# Side-chain swaps in a nanobody against a cupin domain-containing protein

The nanobody covers a patch of a cupin domain-containing protein where aromatic and aliphatic side chains lie beside stretches of exposed backbone. Binding effects throughout are predictions from evaluating modelled interfaces, not measurements.

Target sequence: MDLLQGDDVLDDVLFVSLEEVCESEPFSGFKVRFVHTRFMTLAYWQVGAGSVLPVHRHPHEQVMNVVKGKFELTIENATRRLESGVVAVIPPDAEHYGRAITDCFIIDVFYPIREDLV

Starting nanobody: QVQLVESGGGLVQPGGSLRLSCAASGFTIRNYSIGWYRQAPGKQRELVARFFSGFGTYYADSVKGRFTISGDNAKNTVYLQMNSLKPEDTAVYYCNAAKFNAGTGEYEEDYWGQGTQVTVSS

In silico complex, binder last:
Amino acid sequence: MDLLQGDDVLDDVLFVSLEEVCESEPFSGFKVRFVHTRFMTLAYWQVGAGSVLPVHRHPHEQVMNVVKGKFELTIENATRRLESGVVAVIPPDAEHYGRAITDCFIIDVFYPIREDLV
Amino acid sequence: QVQLVESGGGLVQPGGSLRLSCAASGFTIRNYSIGWYRQAPGKQRELVARFFSGFGTYYADSVKGRFTISGDNAKNTVYLQMNSLKPEDTAVYYCNAAKFNAGTGEYEEDYWGQGTQVTVSS
């Protein structure tokens, strides 16, 4: 079975095994698998300890879930240490940046679909 | 061979608009963080806007709400739409492509275009 590419839109797919999705590394220390559905994008991140997320924004609402590890996130002027059980909601066009304190596994959900990644 | 070619500069009155283009060859813009910098006479080069592959965009405070960076993967080209131009926007605008190293916090594989002049004259 061929691997799913990170820019594939999965309109008719009901089930996806992440093992079959191509991993990419847009920045050193940030490895990701993307799942683009009809309406939203999910990003499954493996982030190395100490890795820096530079300040940026996008029009998509982002929900950030640190499933494993600790990640310090700043949204506008508010800073929080994220870990399992804490959900960050990043409003559209809100500037945000951060740093992985430990190795992290992070699930980001974007609405609408990240068309800039397709 | 990596090449970045800027175009779209020119002379415009205050309040006017210009659209700068940065055409890339030798690499795919999807794989790089692409930025626009500007340098006015006697000043240091400053970052104006940057597109971070996989993350989003950054804008300097001086241009927020007036400038928009965007990309066209099919044309391998990045644009800077500049609206509500002011005399202080006068500068040579440079396109830059780089990969951000999140472990060091530094940019790598740093490539620059030749620049395009923007003059906002009352």

Numbering runs sequentially along each chain and follows no antibody scheme. In the starting model, the nanobody's CDR2 and CDR3 loops meet the target around its Phe27 and Phe30 and along its segment from Ser51 to Arg57. Each step makes one or more swaps in the incumbent, the best nanobody so far, and is judged against it.

Step 1. F100T replaces a CDR3 phenylalanine that rests against target Phe27, Val52 and Pro54. The variant is predicted to bind far worse. No reliable pose emerges, but threonine is probably too short to cover this nonpolar patch.

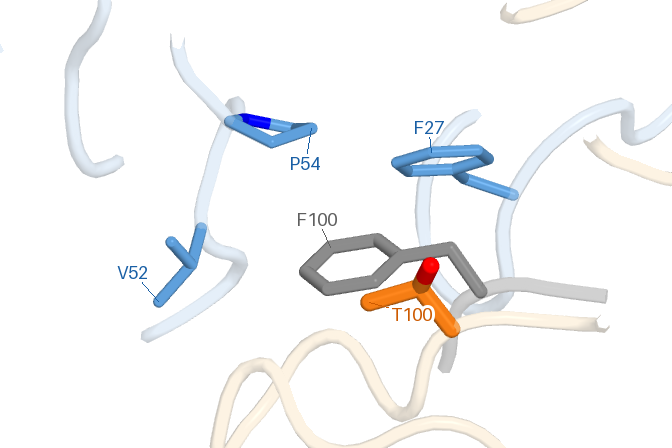
F100T beside target Phe27, Val52 and Pro54, with the old side chain gray, the new one orange and target residues blue. In every panel, a dashed line is a polar contact in that particular model; the text goes by what most predictions agree on, which may be fewer bonds.

Step 2. F100G removes the same ring from target Phe27, Val52 and Pro54. This is predicted to be damaging, and Phe100 stays. The placement is again uncertain, though lost packing is the likely cost.

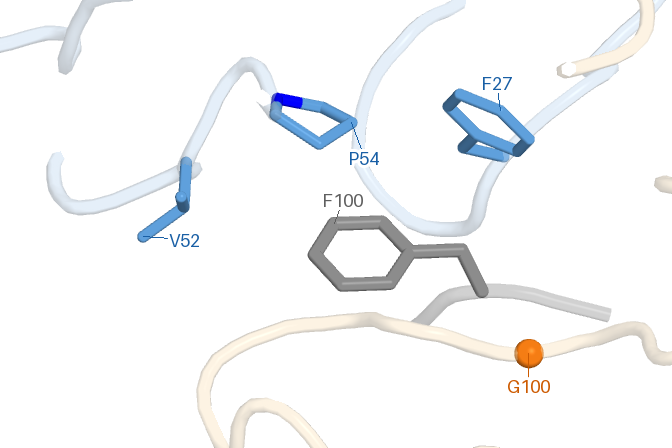
F100G overlaid on the earlier pose, with target Phe27, Val52 and Pro54.

Step 3. G56S adds a side chain to a CDR2 glycine that only brushes target His56, Arg57 and Arg114. Predicted binding is much worse. With no dependable pose, the cause is open: the loop may need the close approach or backbone angles that glycine allows.

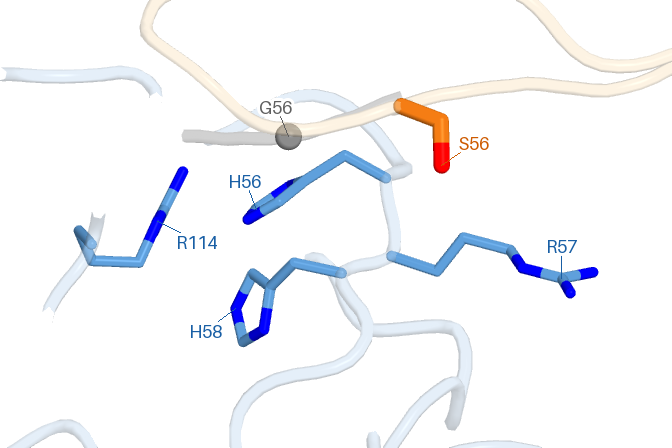
G56S overlaid on the earlier pose, with target His56, Arg57, His58 and Arg114.

Step 4. F55E changes a CDR2 residue that nestles among target Phe27, Phe30, Trp45, Leu53 and His56 and forms a backbone hydrogen bond to Arg114. The swap is predicted to be severely damaging. The model cannot settle on a pose, plausibly because a carboxylate is costly to bury in so hydrophobic a pocket.

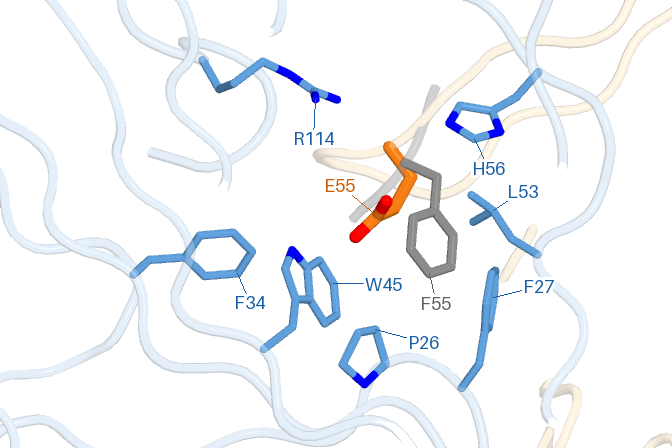
F55E overlaid on the earlier pose, with target Phe27, Trp45, Leu53, His56 and Arg114.

Step 5. A102G trims a CDR3 alanine that touches target Phe30 and Ser51 and pairs its backbone with that of Val52. The design is predicted to bind better and becomes the incumbent. Gly102 keeps that pairing and adds a backbone hydrogen bond with target Ser28, suggesting that the loop now fits more closely to the target's main chain.

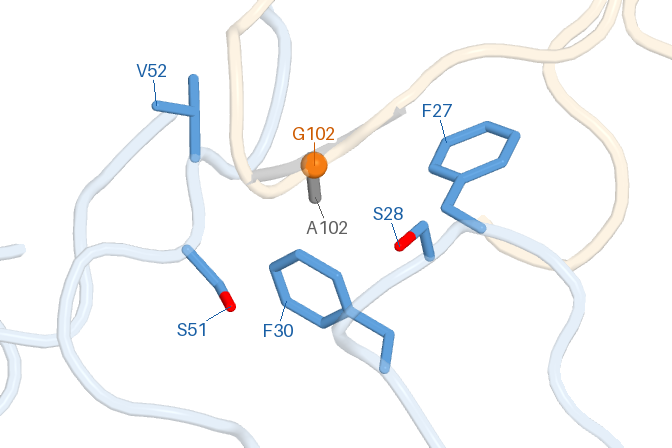
A102G with target Phe27, Ser28, Phe30, Ser51 and Val52.

Step 6. G102I puts a branched hydrocarbon on the residue whose backbone bonds to target Ser28 and Val52. It is predicted to bind far worse. No trustworthy pose results, and the bulky nonpolar group may disrupt those bonds.

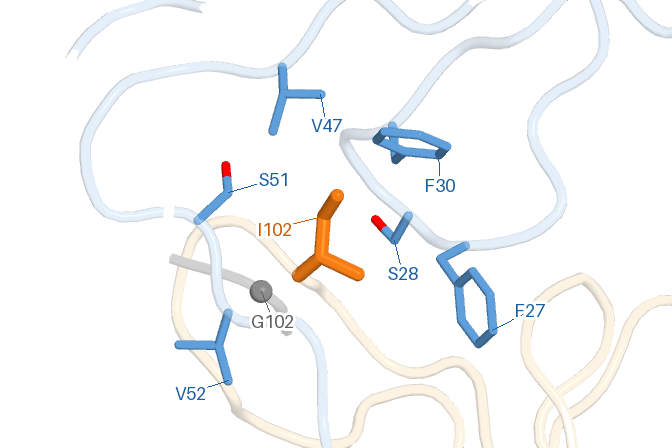
G102I with target Phe27, Ser28, Phe30, Ser51 and Val52.

Step 7. F52K exchanges the CDR2 ring lying against target Phe27 and Pro54 for lysine. The change is predicted to be highly damaging. The pose is unresolved, but a charged amine seems a poor partner for these nonpolar rings.

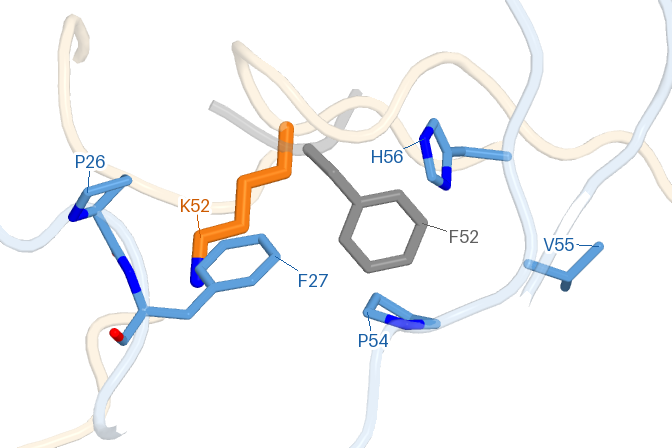
F52K overlaid on the earlier pose, with target Phe27, Pro54 and Val55.

Step 8. F100Y adds a hydroxyl to the ring that contacts target Phe27, Val52 and Pro54. This is predicted to be advantageous and is carried forward. Tyr100 still covers Phe27 and Pro54 and now hydrogen-bonds to the Val52 backbone, while binder Gly103 gains a backbone bond with target Ser28. Tyrosine appears to suit a site where a nonpolar face borders exposed main chain.

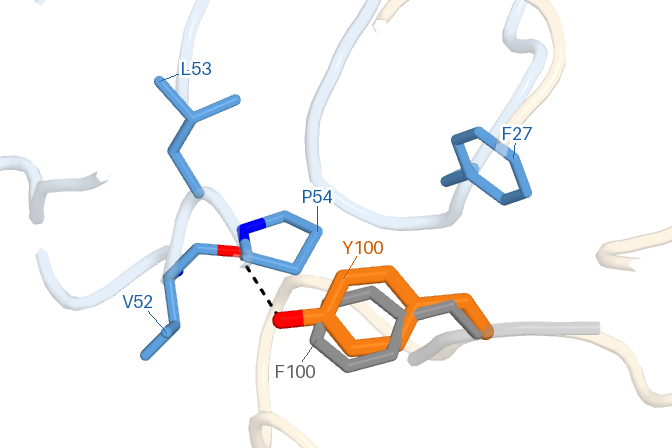
F100Y with target Phe27, Val52, Leu53 and Pro54.

Step 9. Y100M replaces that tyrosine, which lies on target Phe27 and Pro54 and bonds to the Val52 backbone. The variant is predicted to bind much worse. Met100 reaches Phe27 and Pro54 and pairs its backbone with target Ser28, but the Val52 bond goes. Binder Gly103 also loses Ser28, and binder Phe55 loses its contact with Pro54. A flexible chain seems unable to stand in for the flat ring.

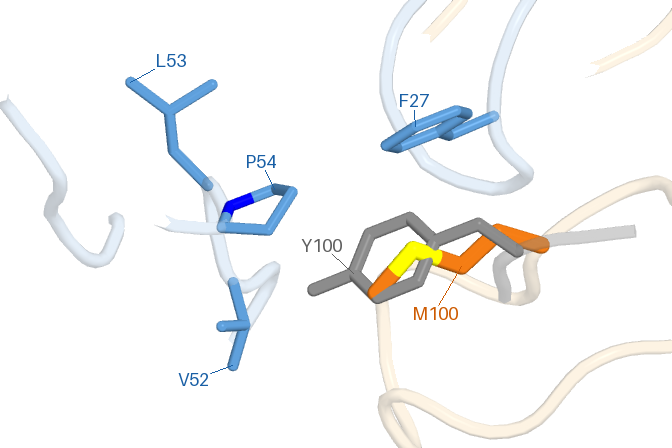
Y100M with target Phe27, Val52, Leu53 and Pro54.

Step 10. S33R enlarges a CDR1 serine that grazes target Phe27. It is predicted to be strongly damaging. The model gives no firm placement, and a long, charged side chain may not fit here.

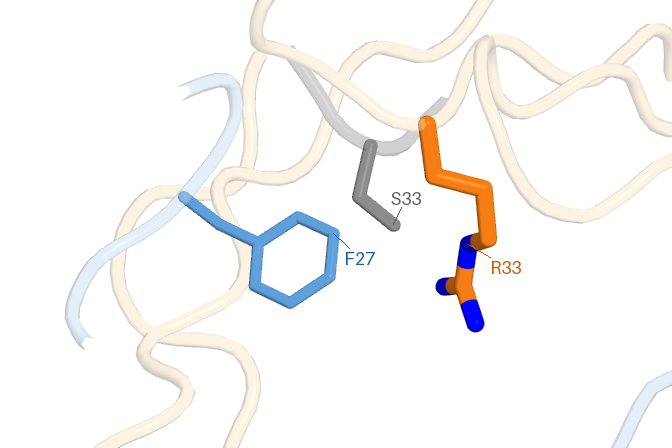
S33R with target Phe27.

Step 11. G102V returns to the glycine paired with the backbones of target Ser28 and Val52. The design is predicted to bind far worse. Val102 contacts target Phe27, Gly29, Phe30 and Ser51 and retains the Val52 bond, but both it and binder Gly103 lose their bonds to Ser28. The added packing apparently cannot repay that loss.

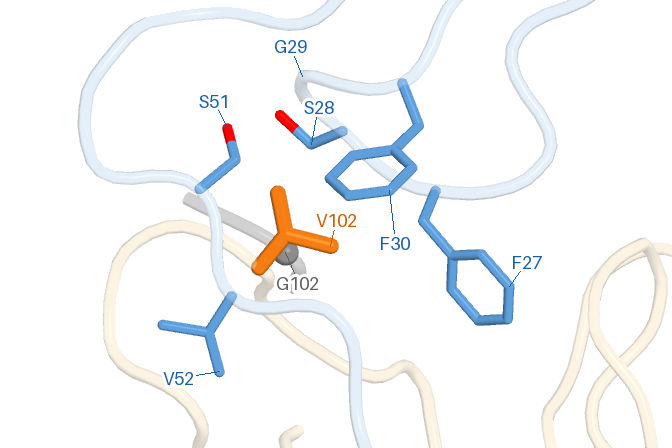
G102V with target Phe27, Ser28, Gly29, Phe30, Ser51 and Val52.

Step 12. Y100S/G102N alters both the tyrosine that meets target Phe27, Val52 and Pro54 and the glycine bonded to Ser28 and Val52. Together they are predicted to be very damaging. Ser100 retains only Phe27, Asn102 scarcely reaches Val52, and binder Gly103 loses its Ser28 bond. CDR3 seems to give up much of its hold, though neither swap can be singled out.

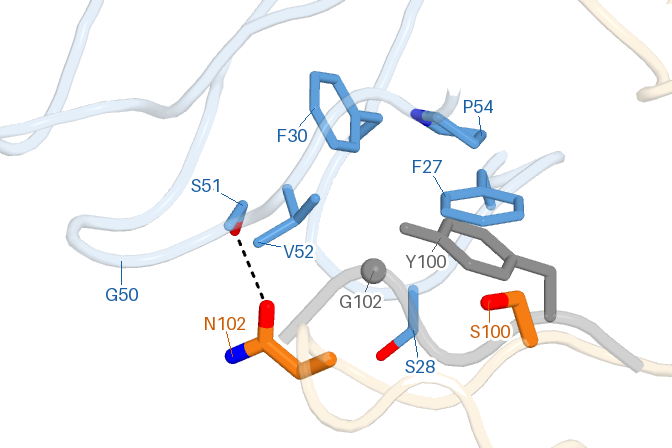
Y100S/G102N with target Phe27, Ser28, Val52 and Pro54.

Step 13. S33Y places a ring at the serine that skims target Phe27. The variant is predicted to bind worse. Tyr33 makes only glancing contact with target Phe27 and Pro54, and binder Phe55 no longer rests on Pro54. The bulk may disturb nearby packing while supplying little itself.

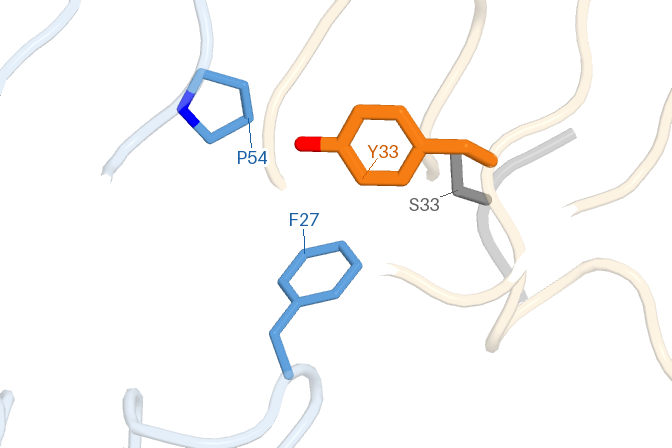
S33Y with target Phe27 and Pro54.

Step 14. S33A/S53F changes that same serine near target Phe27, along with a CDR2 serine loosely facing target Pro26, Phe27 and Leu117. The pair is predicted to be advantageous, and both swaps enter the incumbent. Ala33 remains at the edge of Phe27, while Phe53 settles against Leu117. That hydrophobic contact is a possible explanation, but the swaps are not tested separately.

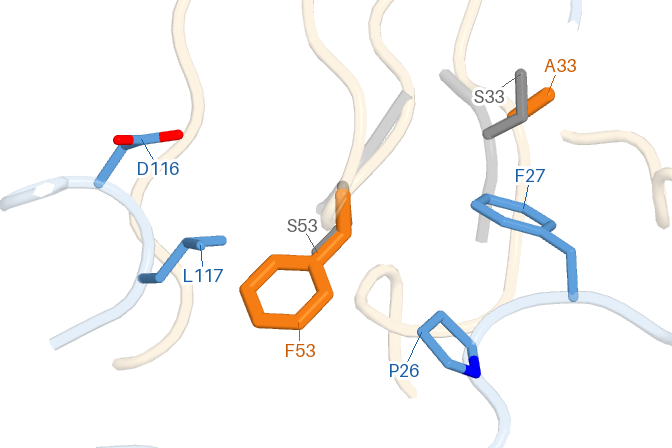
S33A/S53F with target Pro26, Phe27, Asp116 and Leu117.

Step 15. F53S/G103Y removes the ring from target Leu117 and replaces the CDR3 glycine whose backbone bonds to target Ser28. The combination is predicted to be tolerated, with binding about unchanged, so the incumbent stands. Ser53 sits lightly by target Pro26 and Phe27, and Tyr103 trades the hydrogen bond for packing against Ser28 and Gly29. The swaps may offset each other, or both may matter little.

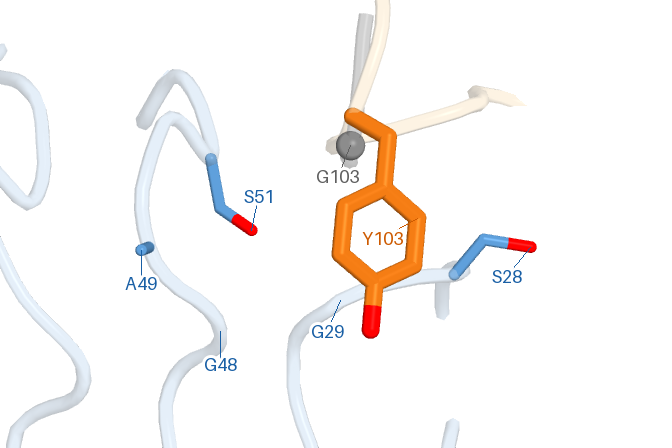
G103Y with target Ser28, Gly29, Gly48, Ala49 and Ser51.

Step 16. F52M substitutes methionine for the ring against target Phe27 and Pro54. The design is predicted to bind better and takes over as the incumbent. Met52 keeps both partners, binder Phe53 extends to target Pro26 and Phe34, and binder Arg30 forms a salt bridge with target Asp7, although binder Gly103 loses its Ser28 bond. A pliable nonpolar chain may let the surrounding loops seat more fully.

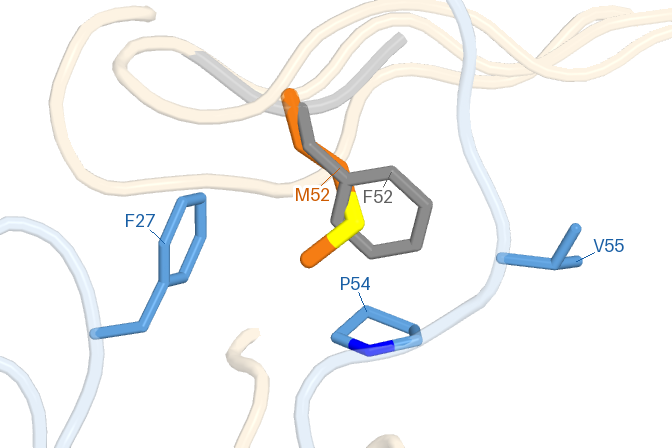
F52M with target Phe27, Pro54 and Val55.

Step 17. F55I changes the residue enclosed by target Phe27, Phe30, Trp45, Leu53, Pro54 and His56, with its backbone bonded to Arg114. This is predicted to be damaging. Ile55 retains only Phe27, Leu53 and His56. Binder Phe53 loses target Pro26 and Phe34, and binder Arg30 loses its salt bridge. Isoleucine is hydrophobic but probably too small and differently shaped to fill the pocket.

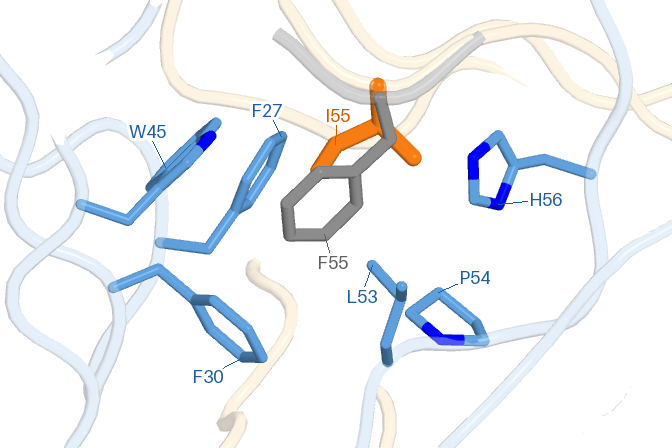
F55I with target Phe27, Phe30, Trp45, Leu53, Pro54 and His56.

Step 18. G102T puts threonine at the glycine paired with the backbones of target Ser28 and Val52. It is predicted to be tolerated without clear gain, and Gly102 stays. Thr102 contacts target Phe27, Ser28 and Phe30, keeps the Val52 pairing and hydrogen-bonds to the Ser28 backbone. Binder Arg30 loses target Asp7, and framework Asn73 loses a bond to the target's Asp116 backbone. The hydroxyl may explain why threonine fares better than the similarly shaped valine, although the incumbent has changed since that step.

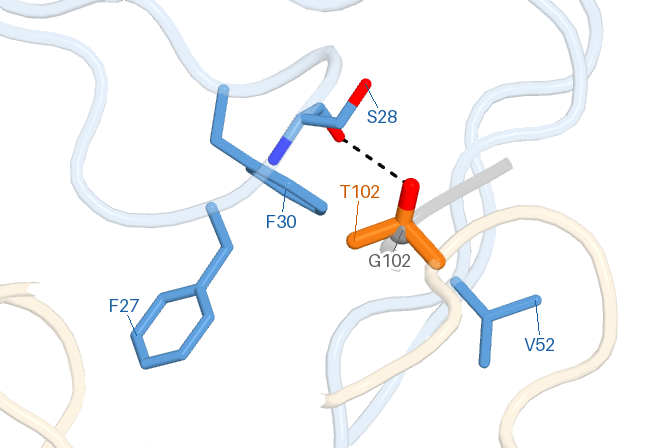
G102T with target Phe27, Ser28, Phe30 and Val52.

The best design overall comes from step 16 and carries S33A/F52M/S53F/F100Y/A102G. It is predicted to bind far better than the starting nanobody, and its interface is modelled with confidence.

Final nanobody: QVQLVESGGGLVQPGGSLRLSCAASGFTIRNYAIGWYRQAPGKQRELVARFMFGFGTYYADSVKGRFTISGDNAKNTVYLQMNSLKPEDTAVYYCNAAKYNGGTGEYEEDYWGQGTQVTVSS

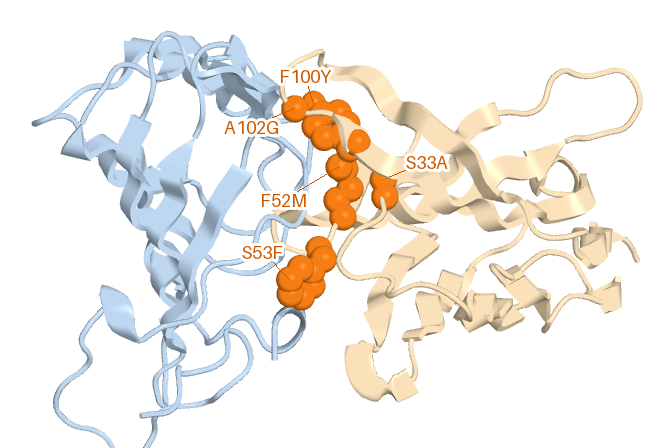
The final complex, with the target pale blue, the binder pale orange and side chains that differ from the start as orange spheres.

Against this target, the predictions favor nonpolar cover around its Phe27 and Pro54, combined with hydrogen bonds to its backbone. In CDR2, they favor phenylalanine at 55 to fill the pocket lined by target Phe30, Trp45 and Leu53, uncharged methionine at 52, and glycine at 56. In CDR3, they favor tyrosine at 100, which offers both a ring and a bond to target Val52. Binder position 102 does best when bonded to both target Ser28 and Val52, as glycine and threonine are.

Binder position 33 is best kept small, and phenylalanine at 53 adds packing on target Leu117, though its own contribution is uncertain. The final model also includes binder Thr57 and Tyr59 against target Arg57, binder Tyr58 against target Val55, and salt bridges from binder Arg30 and Lys64 to target Asp7 and Glu95, but no swap tests these positions. The binder changes that the predictions disfavor are glutamate or isoleucine at 55, lysine at 52, serine at 56, loss of the ring at 100, branched hydrocarbons at 102 and bulk at 33.